A phenylalanine sits in a short loop of RuvC, just after a glycine, among helices that carry leucines, glutamines and a methionine. RuvC is the bacterial enzyme that cuts Holliday junctions, and here it is the target for a nanobody.

The target sequence: MIILGIDPGSRTTGYGLVSVQGKNIEHVDNGSISPSHTSLPQRLQYIYDALTKLIQEYRPDVMALEEIFVAHNVRSAMVLGHARGVAMLCAVNARLILEEYSAREVKQAVVGFGTASKLQIQQMTKSLLKLPEIAAVDAADALAVALCHGQSQHLKERIKKAGGA

The starting nanobody: QVQLQESGGGLVQPGGSLRLSCAASGSISEPNRMGWYRQAPGKQREPVAISGVDGLSLYAEPVKGRFTISRDNAQNKVYLQMNSLKPEDTAVYYCWLYVFFDFMHSWGQGTQVTVSS

The predicted pose of the binder on its target:
């Protein structure tokens, strides 16, 4: 199973690709999409085209996203929502399974507790994927979401086999 | 099911040192993490130090530079060297194991560390 994790942003969108087979986790790729356009609609088009190309190249089975939390900063959440919406559209157009996880769930899966710092997530992501160096922050966040899905899917498969369902 | 057994707690004066040790029984699947949490009276259990199989070490900010975590993968043991101890370090210290694909935390019974004049 190939999982595409996405860390959406109109200025920089991070992506991470992992392969999970049973208890075997492998890094596939990671990077950033950083459009230089000044207008938001043009940046969103660039992100769409880049993600579509990425999906065509790697043929992932799932796109994993972090859930949006809206608090006092509704304007910032709306701007983030634009890039996230583009990623979702790419997944639907490519007929990918789309899964969402809370920030707490991602931190819990990767580090082992829900209040982990960004640096702790980055370091544990490197460790889990046996990478020789720490991934960039945006890419590390995207890989972390993909790992969270990999754990969740593995748990579902274990329950299905144990329960005979 | 993995069983965790701590040792090395006790009473120590401020500025002193203690070394905690924890042994895990049985076979532990990769990937995993071992480490230490602590719980002071009236507070929630909090992470102190975490070690991965690859030698990665993570520390809570209040203990950085004073505590050192180490791990013996061959014996499935984790150690916490605690130096320059402060009264604020007084807590029950729990050995902790997280096995990624088992989606499970395992906890030791805890060992008391008391830092007092």
């Amino acid at each position: 199973m190939i999982i595409l994790g996405i860390d959406p942003g109109s200025r920089t969108t991070g992506y991470g690709l992992v392969s999970v087979q049973g208890k075997n986790i492998e890094h596939v790729d990671n990077g950033s999409i950083s459009p230089s356009h000044t207008s938001l609609p043009q940046r969103l088009q660039y992100i769409y085209d880049a993600l579509t190309k990425l999906i065509q190249e790697y043929r992932p089975d799932v796109m994993a996203l972090e859930e949006i939390f809206v608090a006092h900063n509704v304007r910032s959440a709306m701007v983030l929502g634009h890039a996230r919406g583009v990623a979702m559209l790419c997944a639907v157009n490519a007929r990918l399974i789309l899964e969402e996880y809370s920030a707490r769930e991602v931190k819990q899966a990767v580090v082992g507790f829900g209040t982990a710092s960004k640096l702790q997530i980055q370091q544990m992501t490197k460790s889990l994927l046996k990478l020789p160096e720490i991934a960039a922050v945006d890419a590390a966040d995207a890989l972390a979401v993909a790992l969270c899905h990999g754990q969740s899917q593995h748990l579902k498969e274990r329950i299905k086999k144990a329960g005979g369902a | 099911q993995v069983q965790l057994q701590e040792s090395g707690g006790g009473l120590v004066q401020p500025g002193g040192s203690l070394r905690l040790s924890c042994a895990a029984s049985g076979s532990i699947s990769e990937p995993n993490r071992m480490g230490w949490y602590r719980q002071a009276p009236g507070k929630q259990r909090e992470p102190v130090a975490i070690s991965g199989v690859d030698g990665l070490s993570l520390y809570a900010e209040p203990v950085k530079g004073r505590f050192t975590i180490s791990r013996d993968n061959a014996q499935n043991k984790v150690y916490l060297q605690m130096n320059s101890l402060k009264p604020e370090d007084t807590a029950v210290y729990y050995c902790w194991l997280y096995v990624f694909f088992d989606f499970m935390h395992s906890w030791g019974q805890g060992t008391q560390v008391t830092v007092s004049s």

All the structures and binding effects here are computed, not measured, and they may be mistaken. Residues are numbered sequentially along each chain, not by an antibody scheme. Each design makes one swap in the incumbent, the best design so far. At first that is the starting nanobody, which has no reliable modelled position on the target.

Is F101Q, in the nanobody's CDR3, a gain, a loss or neutral for binding? With the pose unsettled, F101 has no known partners. The prediction is a loss. The glutamine design finds no dependable pose either, so contacts cannot explain the result.

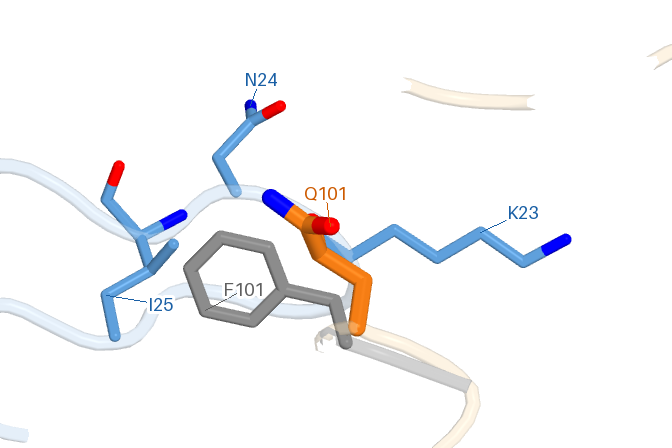
F101Q near target K23, N24 and I25, with the old binder laid onto the new pose, the old side chain gray, the new one orange and target residues blue. The close-ups each come from a single predicted structure, whose polar contacts are dashed; only those that persist from model to model count as bonds in the text.

Would S29E tighten or loosen the grip? S29 is in CDR1, and its contacts are likewise unknown. Neither, the model suggests. E29 rests against target K23 and forms a salt bridge with it, but exposed charge pairs often earn little in water. The incumbent stays.

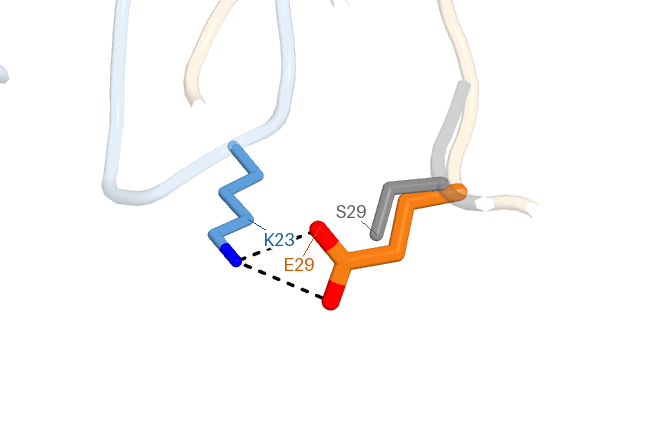
S29E beside target K23.

Does F100L push affinity up or down? This CDR3 phenylalanine has no contacts we can trust in the starting design. Down, by prediction. Leucine keeps the hydrophobic character and gives up the ring, but the pose remains uncertain, so we cannot say what is lost.

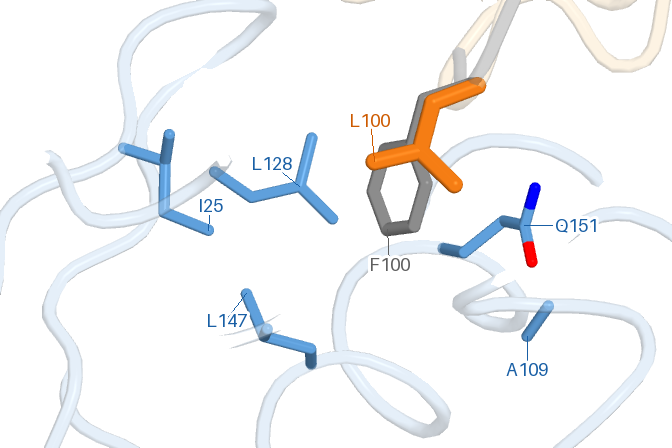
F100L with target I25, A109, L128, L147 and Q151.

How should we class F101Y: gain, loss or neutral? It adds a hydroxyl to F101, whose partners are still undefined. It is a computed loss. No convincing pose emerges to explain it, though keeping an aromatic ring is evidently not enough.

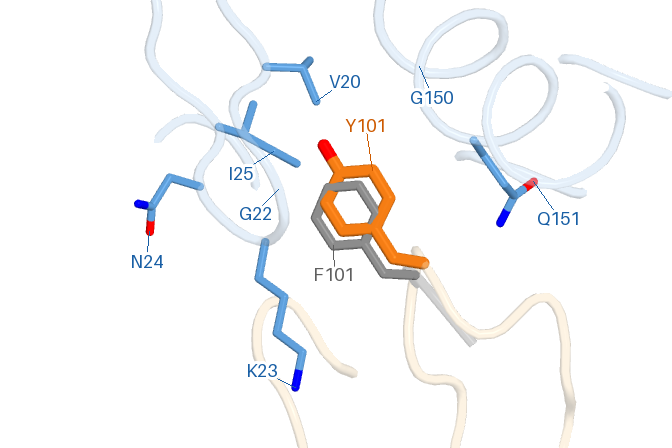
F101Y with target V20, G22, K23, N24, I25, G150 and Q151.

Would F101L make the hold firmer or looser? The same unplaced ring now becomes a branched aliphatic side chain. Looser, in the model, and again without a trustworthy pose. Leucine, like glutamine and tyrosine, is dropped in favor of the original phenylalanine.

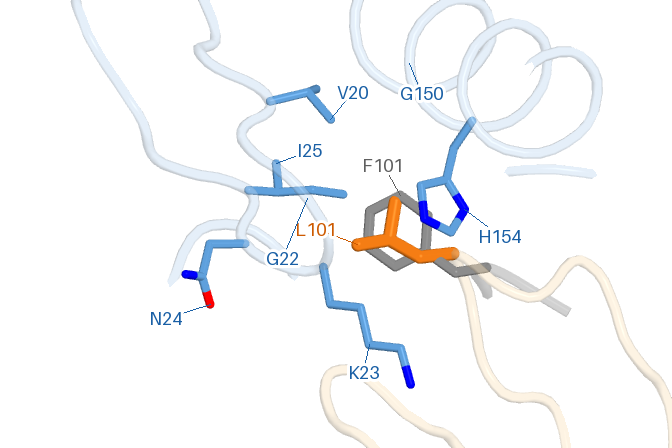
F101L with target V20, G22, K23, N24, I25, G150 and H154.

Which way does F103G move affinity? It removes a whole CDR3 side chain, another with no established contacts. Predicted affinity goes up. The nanobody now has a defined pose, in which G103 only grazes target Q151 and L155. Perhaps the ring was in the way, or glycine lets the loop bend into a better shape. This design becomes the incumbent.

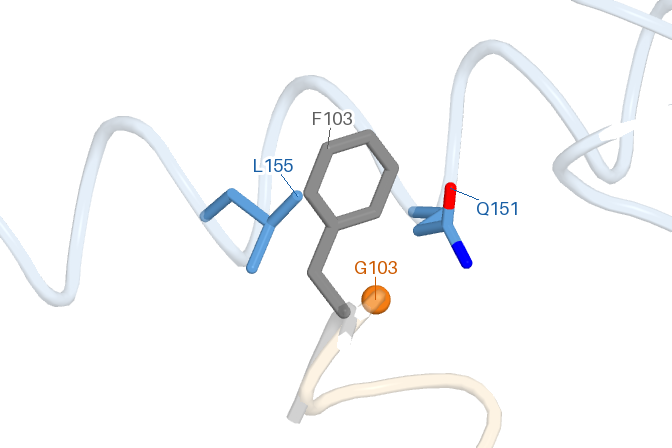
F103G near target Q151 and L155.

Gain, loss or neutral for G52A? In the incumbent, this CDR2 glycine makes no consistent contact with the target. The model calls it a gain. The new methyl group lies against target M124, so it plausibly fills a small hydrophobic gap, and alanine may also steady the backbone. The incumbent now carries F103G+G52A.

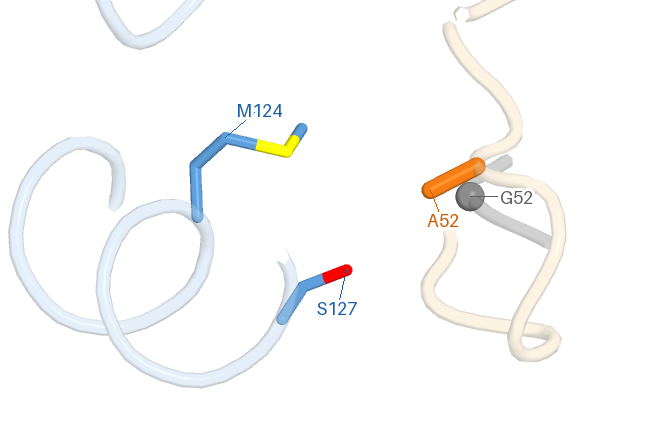
G52A with target M124 and S127.

Would F100W strengthen or weaken the grip? F100 now nestles against target I25, A109, L128, L147 and Q151, and its backbone hydrogen-bonds to Q151. The predicted grip is much weaker. W100 keeps most of those partners, reaches G150, and trades packing on A109 for a hydrogen bond to its backbone. Elsewhere, nanobody Y98 picks up target V111, while nanobody F101 loses target V20. A likely reading is that the larger ring overfills a snug pocket and shifts the loop.

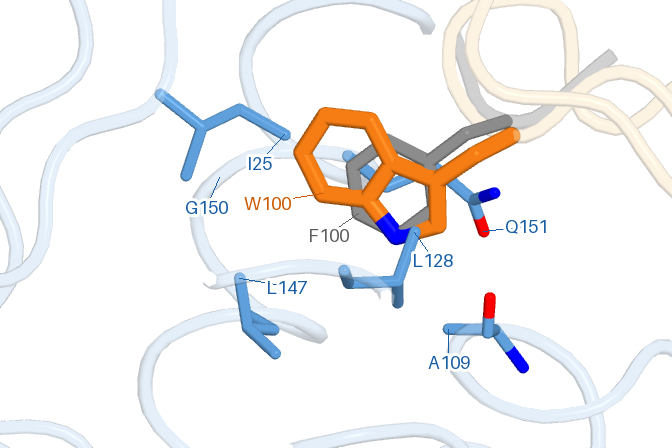
F100W among target I25, A109, L128, L147, G150 and Q151.

Does G103H send affinity up or down? G103 is only brushing target Q151 and L155. Down, the calculation says. Histidine packs against both and hydrogen-bonds to Q151, and the backbones of nanobody Y59 and D102 gain bonds to target Q120 and R158, respectively. However, nanobody F100 loses touch with target A109. Since glycine beats both phenylalanine and histidine, room or flexibility seems to matter more here than added contacts.

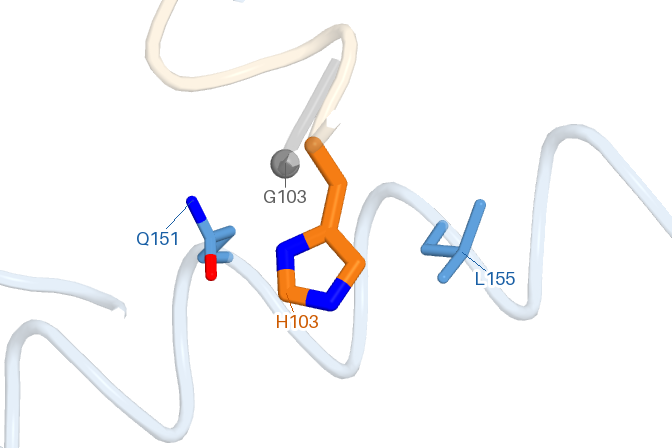
G103H beside target Q151 and L155.

Where does L58H fall among gain, loss and neutral? L58, in CDR2, leans on target Q120 and Q123. It is a large predicted loss. H58 keeps both neighbors, adds M124 and hydrogen-bonds to Q123, so the contacts alone do not account for the drop. One possibility is that partly burying a polar ring costs more than the bond repays.

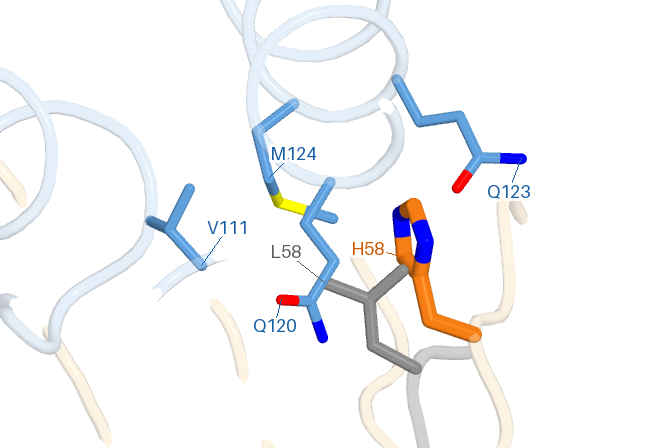
L58H with target V111, Q120, Q123 and M124.

Would W96D tighten the hold or loosen it? W96, at the base of CDR3, lies against target G112. It is expected to tighten it. D96 has no lasting target contact. Nanobody R33 loses its hydrogen bond to the backbone of target V110 and its packing on V111, and nanobody I50 parts from target F113, while the backbone of nanobody Y59 gains a bond to target Q120. These changes do not readily explain a gain, though removing a bulky ring may let the two surfaces settle differently. The incumbent becomes F103G+G52A+W96D.

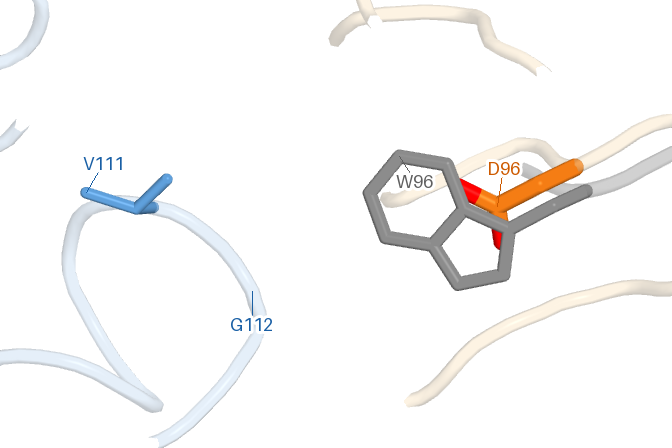
W96D near target V111 and G112.

Does Y59H raise or lower affinity? Y59, in CDR2, holds target Q120 through a backbone hydrogen bond. Neither, as far as the model can tell. H59 makes only glancing contact with Q120, which suggests that neither the bond nor the tyrosine ring is decisive. Y59 stays.

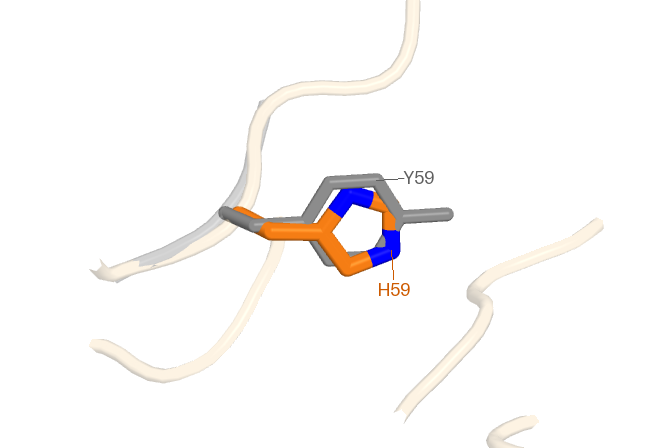
Y59H, with no target residue close enough to be drawn.

On this newer incumbent, is F100W a gain, a loss or neutral? F100 here touches target I25, L128, L147 and Q151 and keeps its backbone bond to Q151. A predicted loss, though milder than before. W100 preserves all of that and adds G150. With smaller leucine and larger tryptophan both falling short, the pocket appears to suit phenylalanine's size and shape.

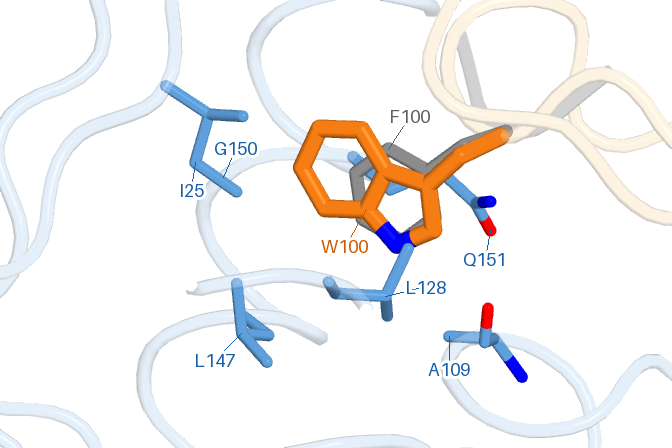
F100W in the newer design, among target I25, A109, L128, L147, G150 and Q151.

Would F101W firm up the grip or slacken it? F101 now lies across target V20, K23, I25 and H154, with its backbone bonded to R158. Probably neither, going by the prediction. Tryptophan retains these contacts, extends to G150 and Q151, and hydrogen-bonds to the backbone of K23. This patch seems to have room for a larger ring without rewarding it, so F101 remains.

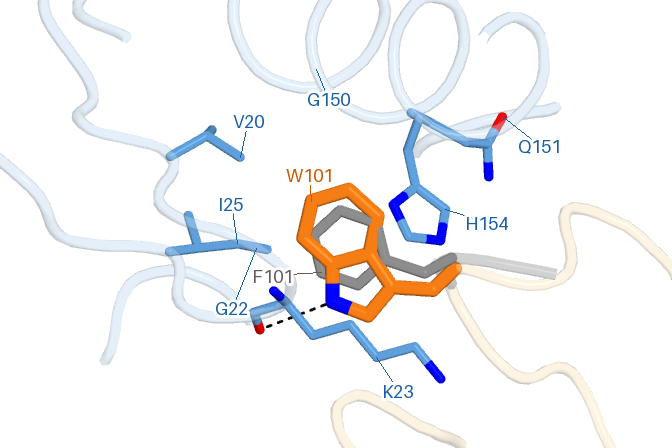
F101W with target V20, G22, K23, I25, G150, Q151 and H154.

Up or down for affinity with Y98F? Y98, in CDR3, hydrogen-bonds to the backbones of target Q108 and A109 and to Q151, and it packs against A109 and G112. The computed answer is down. F98 keeps only the contact with G112. The two side chains differ by just a hydroxyl, so that group very likely anchors the ring in a polar niche.

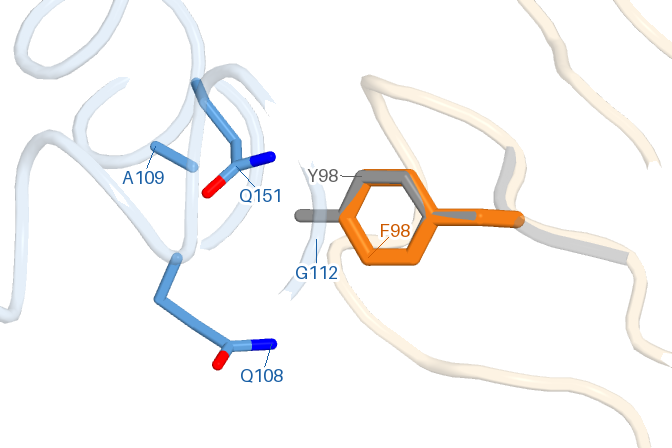
Y98F with target Q108, A109, G112 and Q151.

Is D102E best described as a gain, a loss or neutral? D102, in CDR3, forms a salt bridge with target R158. Neutral, in the model. The longer glutamate loses the bridge and merely skims L155 and R158, while nanobody S29 gains a hydrogen bond to target K23. Either the bridge is worth little or the new bond offsets it. D102 is kept.

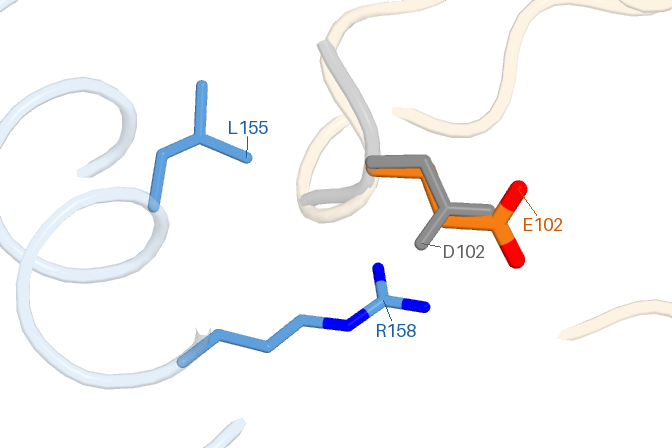
D102E near target L155 and R158.

The best design overall is F103G+G52A+W96D. It is predicted to bind far better than the starting nanobody, and its modelled interface is well defined.

Its sequence: QVQLQESGGGLVQPGGSLRLSCAASGSISEPNRMGWYRQAPGKQREPVAISAVDGLSLYAEPVKGRFTISRDNAQNKVYLQMNSLKPEDTAVYYCDLYVFFDGMHSWGQGTQVTVSS

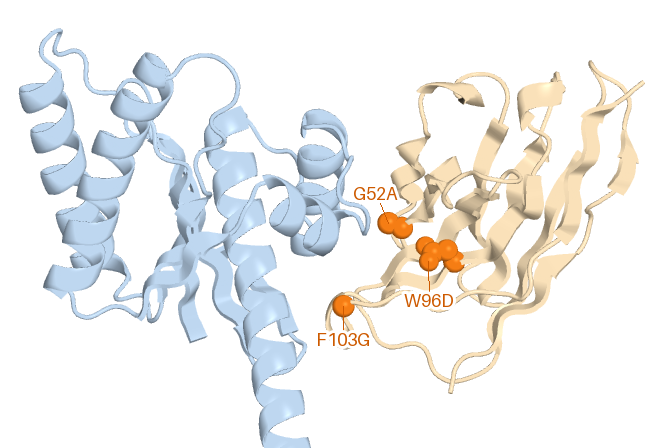
The final complex, with the target pale blue, the nanobody pale orange and the side chains that differ from the start as orange spheres.

So what does RuvC want from a binder? The predictions favor a CDR3 with a tyrosine at 98, whose hydroxyl can reach target Q108, A109 and Q151, and a phenylalanine at 100 for the hydrophobic pocket of I25, L128 and L147. At 101 they favor phenylalanine or tryptophan over the patch formed by V20, K23, I25 and H154. Glutamine, leucine and tyrosine fare worse there, though they were tried only before the pose settled.

In CDR2, the model prefers leucine at 58 against target Q120 and Q123, and alanine over glycine at 52, although A52's contact with M124 is no longer evident in the final complex. Several untested nanobody positions complete the interface: P31 on target I25 and L128, R33 on V111 and M124, Y37 and H105 on the G112 backbone, P47 on F113, D54 on S127, and L56 on Q123 and M124.

The predictions argue against bulky rings at 96 and 103, where aspartate and glycine do better, and against tryptophan or leucine at 100, histidine at 58 and removing the hydroxyl at 98. The swaps tried at 29, 59 and 102 make little computed difference. On this surface, a side chain that fits is generally favored over one that simply touches more of the target.